# A nanobody against dephospho-CoA kinase

The binder, a nanobody, covers a patch of helices and loops on the GTP-dependent dephospho-CoA kinase of *Methanosphaera stadtmanae*, where hydrophobic side chains lie among several lysines.

Target sequence: MLTLPKYLRSELKKPLGQLYKSIDIIEEKLHQQLSEDKLIISIGDATTKNLIKLNIQPQICIVDNKIEREPVEHKLTHTDNLVHVNNPAGCITDELVKICIDSINTATSNNPVIIEVKGEEDLAVLPCILNAPKDTFILYGQPKEGVVLVCVNEAFNKAKHFYKQLNKE

Starting binder: QLQLVESGGGLVQPGGSLRLSCEASGFTFHYFASYWYRQAPGKQRELVAFIFRFGDTDYADSVKGRFTISRDNAKNTVYLQMNSLRPEDTAIYYCVTEVFRGGELDDYWGKGTPVTVSS

Predicted starting complex, target first:
Amino acid sequence: MLTLPKYLRSELKKPLGQLYKSIDIIEEKLHQQLSEDKLIISIGDATTKNLIKLNIQPQICIVDNKIEREPVEHKLTHTDNLVHVNNPAGCITDELVKICIDSINTATSNNPVIIEVKGEEDLAVLPCILNAPKDTFILYGQPKEGVVLVCVNEAFNKAKHFYKQLNKE
Amino acid sequence: QLQLVESGGGLVQPGGSLRLSCEASGFTFHYFASYWYRQAPGKQRELVAFIFRFGDTDYADSVKGRFTISRDNAKNTVYLQMNSLRPEDTAIYYCVTEVFRGGELDDYWGKGTPVTVSS
Repeated sequence: MLTLPKYLRSELKKPLGQLYKSIDIIEEKLHQQLSEDKLIISIGDATTKNLIKLNIQPQICIVDNKIEREPVEHKLTHTDNLVHVNNPAGCITDELVKICIDSINTATSNNPVIIEVKGEEDLAVLPCILNAPKDTFILYGQPKEGVVLVCVNEAFNKAKHFYKQLNKE
Repeated sequence: QLQLVESGGGLVQPGGSLRLSCEASGFTFHYFASYWYRQAPGKQRELVAFIFRFGDTDYADSVKGRFTISRDNAKNTVYLQMNSLRPEDTAIYYCVTEVFRGGELDDYWGKGTPVTVSS
């Protein structure tokens, strides 16, 4: 299990990609991503819900247990491929990394996966950047500021730098 | 344990070719990325080429068009095909593999294989 050291917290508050006020601004780019059969990963319940409202279905959605998992549209129109993982706050568990890697290897537009995290899902962005194809988009919310679009090829070196500084426990 | 064994180095004339191999062995690992580094006498170690698990590659400018990195997953082996060799390619070549072990990303280094390009 890896833990976030205090000195990295301020660095990880900075967006890992381009910050946009709303998902609507990049809607066409996201539709193009899917039309090219390229991967979209969403992290966070609000971000995932907003994508689905725009008819953008990420092949991988990573959400926490704090919010009701049964929005009608999310469950009925999207996928029944659901996996569960424990990830305490401020941690990256071996279980989370394994599920992120397995999902990246297997999820498709026809069989998208929901990763339901008991705990916090926000640090999942790091193993996703490190393990996804270089042409992958990752989307996550920046509280009170909007949505961050991560282009994996651009974020890779910074994510690896942070990941190698995490505490081993 | 993951262990890396390099082979294929040796003496070659300028303009010649060599193929380096790096064979990995271990019980359980998630292969992340492999690199070739080289170190000439009295110089700093430099990156030559790398390959990610999905096959994306990149090269140092000094070797682009002459060297090709590749991987055979069935054999757990990474290759460096070196063509049009020059005296300045003379170095010890190191294979480096990054592996996820559980959630930890660890680096493993081979012992190196010497390459000498001279007439």

All structures and outcomes here come from computed predictions, not from measurements. Numbering runs sequentially along each chain, without an antibody scheme. Substitutions are always in the binder, and each variant is compared with the baseline, the best design so far.

## Contacts across the three CDR loops

Q: Binder Glu104, in CDR3, rests against target Lys168. Is Glu104Trp likely to gain or lose affinity?

A: It is likely to lose affinity. The binder has no reliable placement, perhaps because a bulky, neutral ring suits the neighboring lysine less than an acid does.

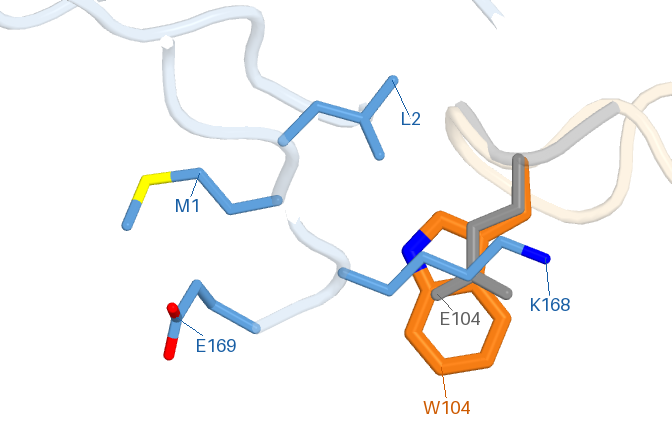
Glu104Trp near target Leu2, Lys168 and Glu169, with the old side chain gray, the new one orange and target residues blue. Here and below, any dashes link polar atoms that lie close in one sampled model; a bond that most other predictions lack is treated as absent in the text.

Q: Binder His30, in CDR1, touches target Ile101. Is His30Gly expected to increase affinity?

A: No change is expected, and the baseline stays. Glycine makes no lasting contact, while binder Arg53 and Phe54 pick up target Asn131, which may compensate.

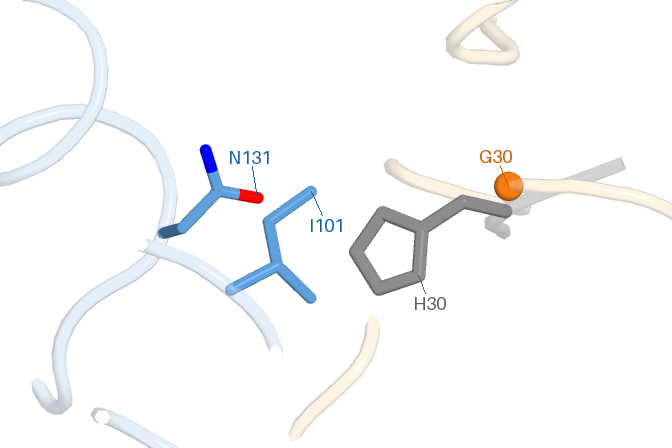
His30Gly with target Ile101 and Asn131.

Q: Binder Arg53, in CDR2, hydrogen-bonds to target Asn105. Does Arg53Lys raise, lower or preserve binding?

A: It raises predicted binding and joins the baseline. The lysine bonds to target Asn131 instead, binder Leu105 gains a backbone hydrogen bond to target Lys164, and binder Asp56 stops packing against target Lys134. The slimmer cation may let the loops settle better.

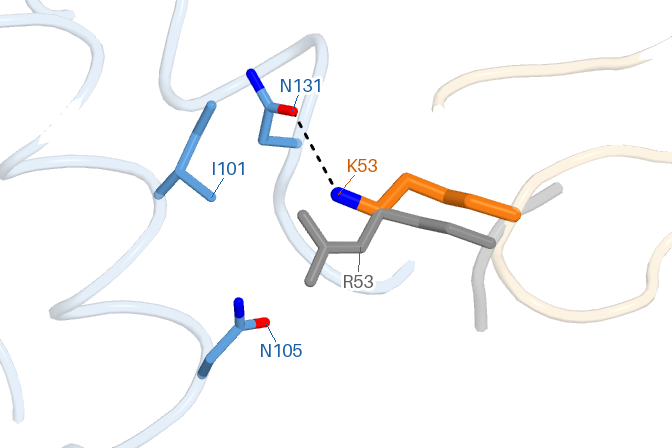
Arg53Lys with target Ile101, Asn105 and Asn131.

Q: Binder Phe32 touches target Leu130, Phe156 and Lys160; binder Asp56 forms a salt bridge with target Lys134; binder Leu105 contacts target Tyr163 and Lys164. Does Phe32Tyr+Asp56Glu+Leu105Gln make the binder less effective?

A: Yes, it is predicted to be far less effective, with no dependable binding arrangement. Added polarity at two hydrophobic contacts could be responsible, but the three effects cannot be separated.

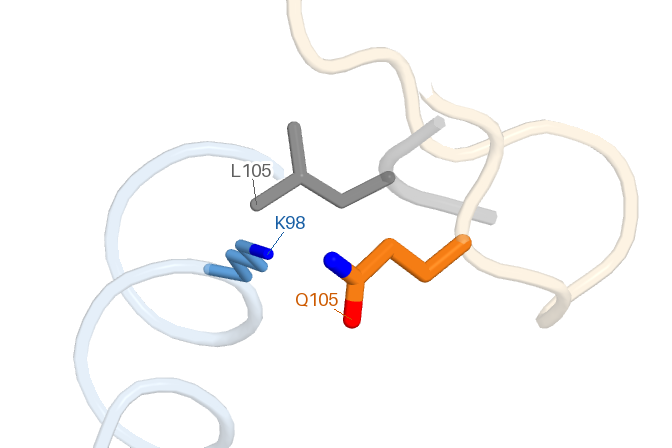
Leu105Gln near target Lys98, with the old binder overlaid on the new pose.

## The aromatic residues of CDR1 and CDR2

Q: Binder Phe52 lies against target Lys134 and Phe156. Is binding enhanced by Phe52Asn?

A: No, predicted binding is essentially unaltered, so the baseline stands. Asparagine only grazes target Ala132 and Pro133, and binder Phe32 loses its contacts. In possible compensation, binder Phe50 reaches target Phe156, and binder Tyr31 and Lys53 engage target Asn105.

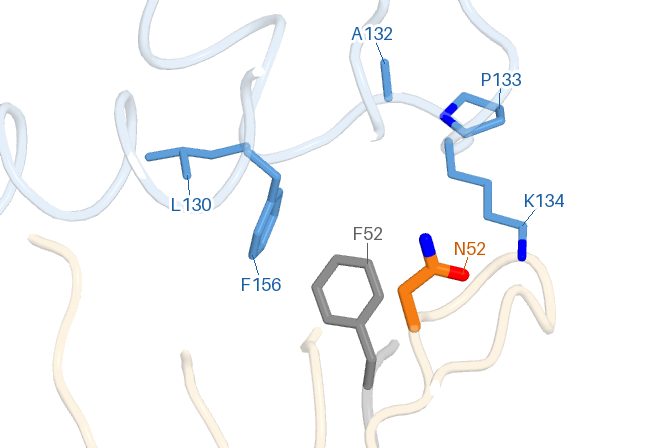
Phe52Asn with target Ala132, Pro133, Lys134 and Phe156.

Q: Binder Phe32 meets target Leu130, Phe156 and Lys160. At a best estimate, does Phe32Gly strengthen, weaken or preserve binding?

A: It weakens binding, by this estimate, and leaves the pose uncertain. Since the previous variant sheds these contacts without cost, the ring may matter for supporting CDR1, which glycine would loosen.

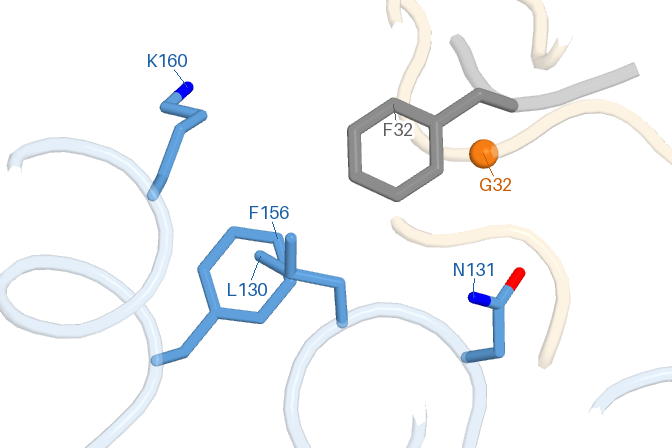
Phe32Gly with target Leu130, Phe156 and Lys160.

Q: Binder Phe54 covers target loop residues Asn131, Ala132 and Pro133. Is Phe54Ile likely to gain or lose affinity?

A: A large loss is likely. No trustworthy pose emerges, suggesting that a branched hydrophobic side chain cannot replace a flat ring against this proline-containing loop.

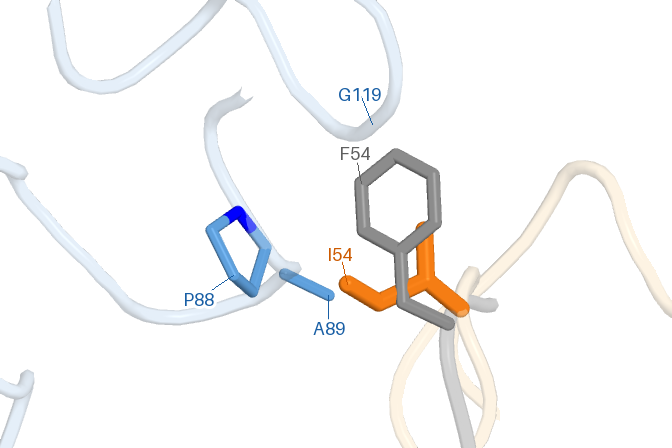
Phe54Ile near target Pro88, Ala89 and Gly119, with the old binder overlaid on the new pose.

## CDR3 and its neighboring loops

Q: Binder Glu98 forms salt bridges with target Lys160 and Lys164, as binder Asp106 does with target Lys168. Is Glu98Ser+Asp106Glu expected to increase affinity?

A: No; a large decrease is expected, and the binder's position becomes unclear. Removing the acid between two lysines is the likelier cause, although neither substitution is tested alone.

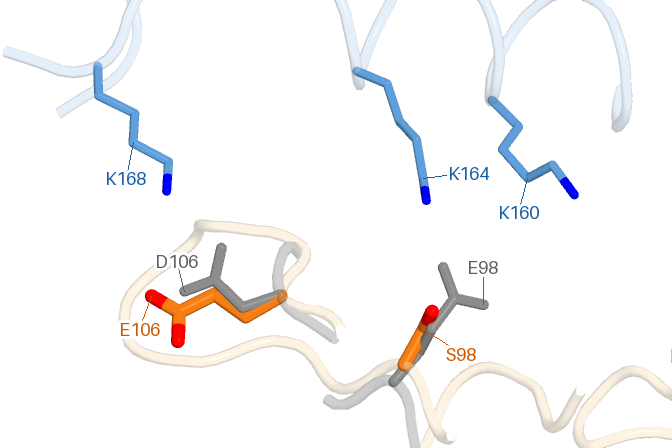
Glu98Ser+Asp106Glu with target Lys160, Lys164 and Lys168.

Q: Binder Ala33 has no stable contact, binder Gly103 bonds through its backbone to target Asp94 and Tyr163, and binder Asp106 pairs with target Lys168. Does Ala33Val+Gly103Ala+Asp106Thr raise, lower or preserve binding?

A: It raises modelled binding, and all three substitutions carry forward. Ala103 keeps the backbone bonds and adds packing against target Leu2, Ile92 and Asp94. Val33 brushes target Phe156, while Thr106 gives up the salt bridge. Among other shifts, binder Lys53 switches to target Asn105 and binder Phe54 reaches target Ile104. Alanine's methyl group may fill a small gap, but the gain belongs to the set.

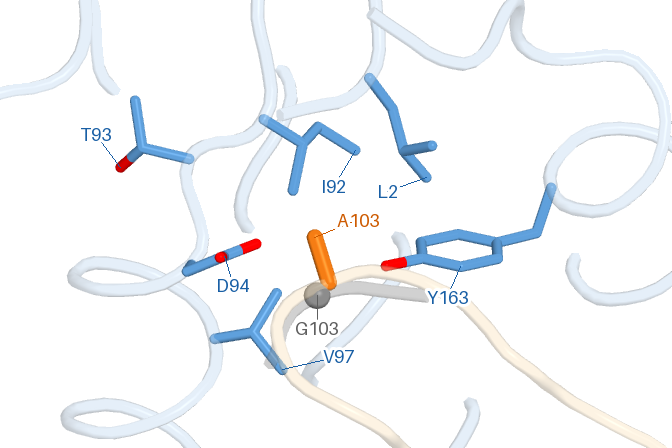
Gly103Ala with target Leu2, Ile92, Asp94 and Tyr163.

Q: Binder Lys53 bonds to target Asn105, and binder Glu104 touches target Lys168. Does Lys53Ser+Glu104Thr make the binder less effective?

A: Yes, it is computed to be less effective. Ser53 bonds to the backbone of target Asn131, Thr104 only skims target Leu2 and Lys168, and binder Tyr31 and Phe54 meet target Asn105. Losing the acid beside the target lysine may explain this, as with Glu104Trp, though its effect is not isolated here.

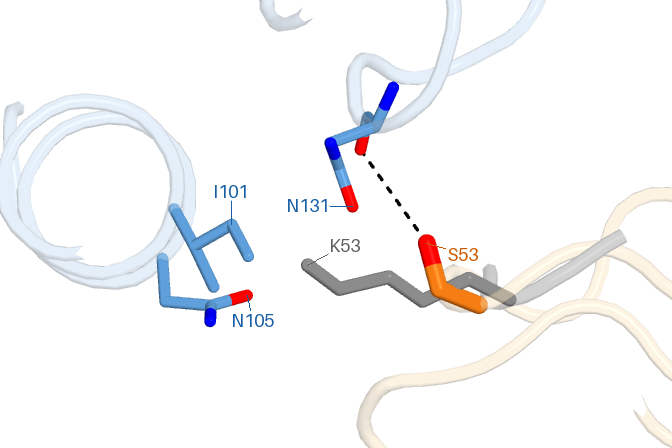
Lys53Ser with target Ile101, Asn105 and Asn131.

Q: Binder Gly102 lightly contacts target Asp94 and Val97, while binder Ala103 nestles among target Leu2, Ile92, Asp94 and Tyr163. Is binding enhanced by Gly102Lys+Ala103Tyr?

A: No, predicted binding is greatly diminished, with no convincing pose. This closely fitted turn probably lacks room for one or both large side chains.

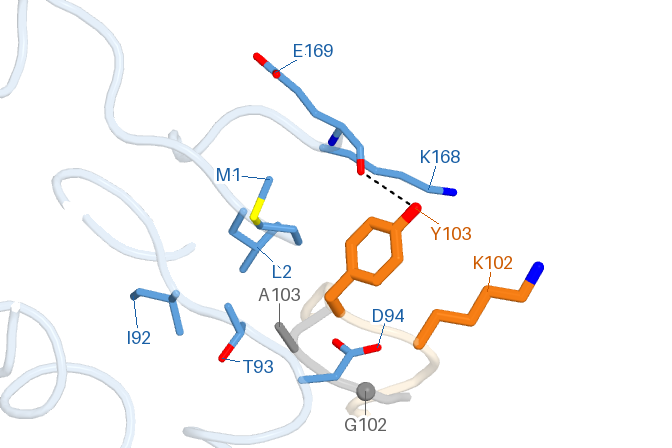
Gly102Lys+Ala103Tyr with target Leu2, Ile92, Asp94 and Lys168.

## In and around CDR2

Q: Binder Tyr35 and Lys53 hydrogen-bond to target Lys160 and Asn105, respectively. What is the best estimate for Tyr35Trp+Lys53Thr: stronger, weaker or preserved binding?

A: Weaker, by this estimate. Trp35 holds no steady contact, Thr53 scarcely reaches target Leu130 and Asn131, and binder Leu105 leaves target Lys160. Binder Tyr31 gains contacts with target Ile101, Asp102 and Asn105, apparently too little to compensate. The missing tyrosine hydroxyl may matter, but either substitution could contribute.

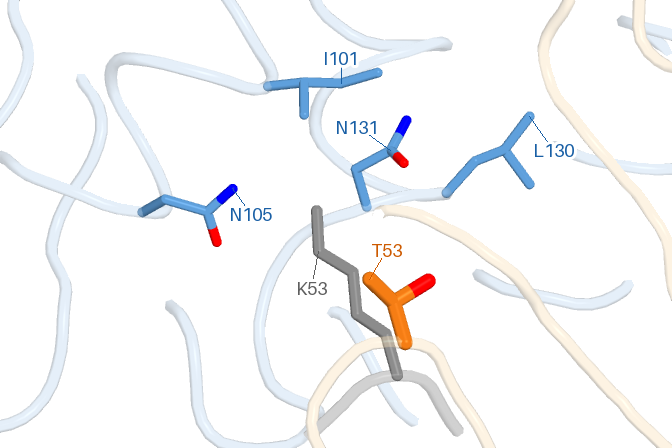
Lys53Thr with target Asn105, Leu130 and Asn131.

Q: Binder Phe52 touches target Lys134 and Phe156, and binder Lys53 bonds to target Asn105. Is Phe52Asn+Lys53Ser likely to gain or lose affinity?

A: A large gain is likely, and this becomes the baseline. Asn52 just brushes target Ala132 and Lys134, and Ser53 has no stable partner. However, binder Phe50 now lies against target Lys134 and Phe156, and binder Tyr31 against target Ile101. The smaller side chains may let these rings approach.

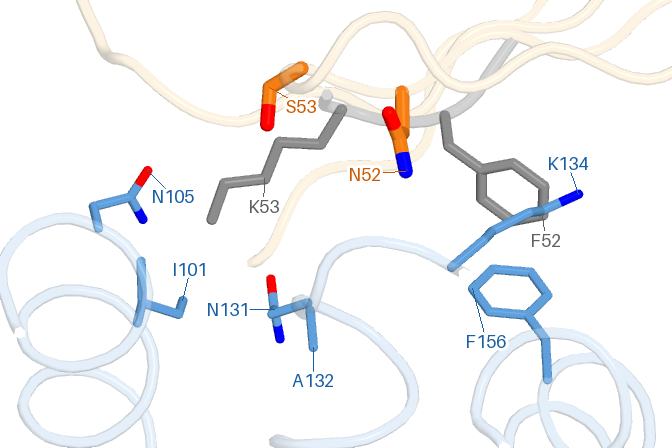
Phe52Asn+Lys53Ser with target Ile101, Asn105, Ala132, Lys134 and Phe156.

Q: Binder Ser53 makes no lasting contact with the target. Is Ser53Lys expected to increase affinity?

A: No; a decrease is expected. Lysine regains the bond to target Asn105, and binder Thr57 adds a backbone bond to target Lys134. Yet binder Tyr31 leaves target Ile101, and binder Phe50 leaves target Lys134. Serine therefore helps alongside binder Asn52, plausibly because the packing it allows outweighs those bonds.

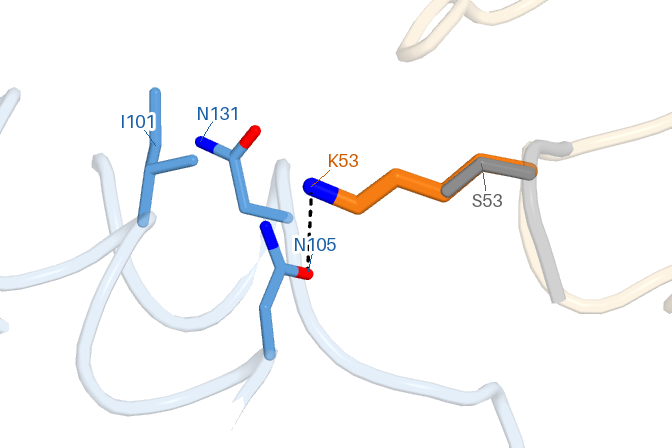
Ser53Lys with target Ile101, Asn105 and Asn131.

## The rim and the hydrophobic contacts

Q: Binder His30 has no steady partner on the target in this baseline. Does His30Gly raise, lower or preserve binding?

A: It preserves predicted binding and is not carried forward. Glycine is equally unengaged, consistent with a peripheral position, although binder Ala103 loses its packing against target Asp94.

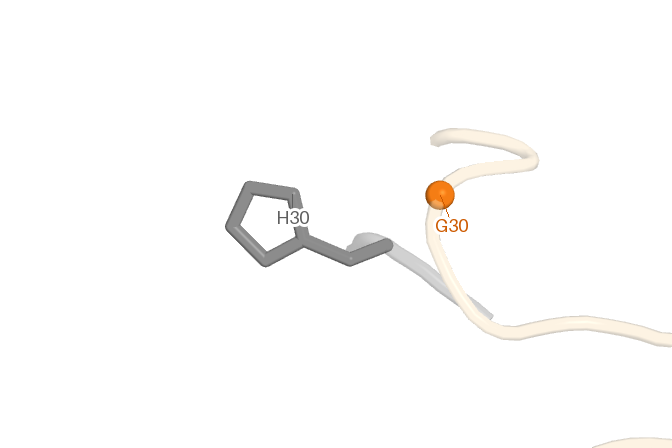
His30Gly, with no target residue near enough to draw.

Q: Binder Phe54 rests on target Ile104, Ala132 and Pro133, and binder Leu105 on target Lys160, Tyr163 and Lys164. Does Phe54Ser+Leu105Tyr make the binder less effective?

A: Yes, it is predicted to be far less effective and cannot be placed reliably. Losing the ring could suffice, given Phe54Ile, though tyrosine may also crowd the target helix.

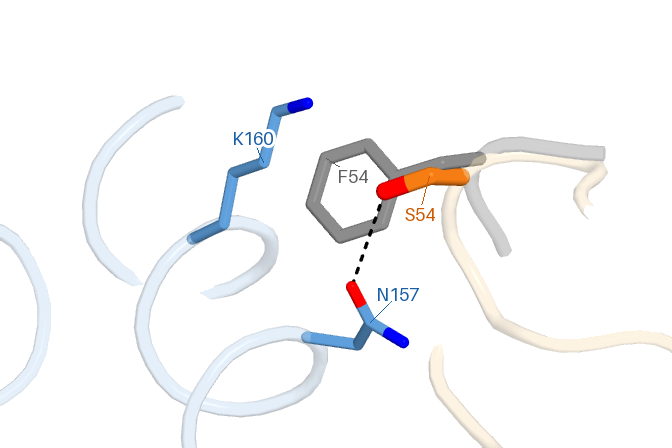
Phe54Ser near target Asn157 and Lys160, with the old binder overlaid on the new pose.

## The whole interface

The best design carries Ala33Val+Phe52Asn+Arg53Ser+Gly103Ala+Asp106Thr. It is predicted to bind far better than the start, with a confidently modelled interface.

Final binder: QLQLVESGGGLVQPGGSLRLSCEASGFTFHYFVSYWYRQAPGKQRELVAFINSFGDTDYADSVKGRFTISRDNAKNTVYLQMNSLRPEDTAIYYCVTEVFRGAELTDYWGKGTPVTVSS

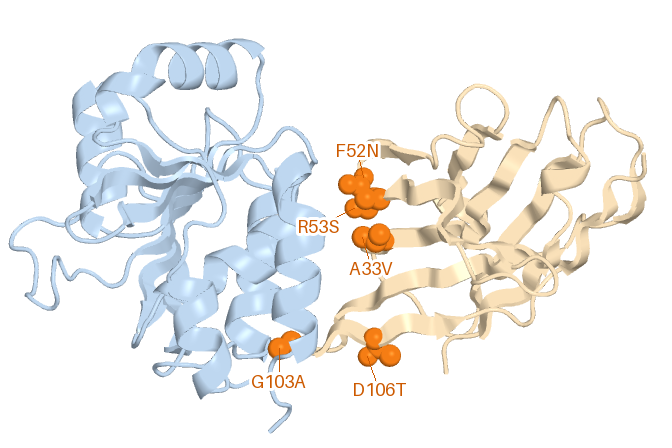
The final complex, with the target pale blue, the binder pale orange and side chains that differ from the start as orange spheres.

The predictions favor aromatic packing. Binder Phe54 covers target Ile104, Ala132 and Pro133, while binder Phe50 meets target Lys134 and Phe156, and binder Tyr31 meets target Ile101 and Asn105. Binder Phe100, never varied, spans target Val97, Ile101, Leu130, Asn131 and Tyr163. Small polar residues at binder positions 52 and 53 are favored as a pair, apparently by making room.

Along the target's lysines, the favored design keeps binder Glu98 by target Lys160 and Lys164, binder Asp107 by target Lys164, and binder Glu104 by target Lys168. Binder Tyr35 hydrogen-bonds to target Lys160, binder Leu105 supplies aliphatic packing, and a small binder Ala103 fits beside target Leu2 and Ile92.

In the binder, position 30 tolerates glycine, and the salt bridge from 106 appears dispensable. The predictions argue against losing the ring at 54, or placing glycine at 32 or tryptophan at 104. From combined substitutions only, they also discourage removing the acid at 98, adding bulk at 102 and 103, and replacing Tyr35 or Leu105.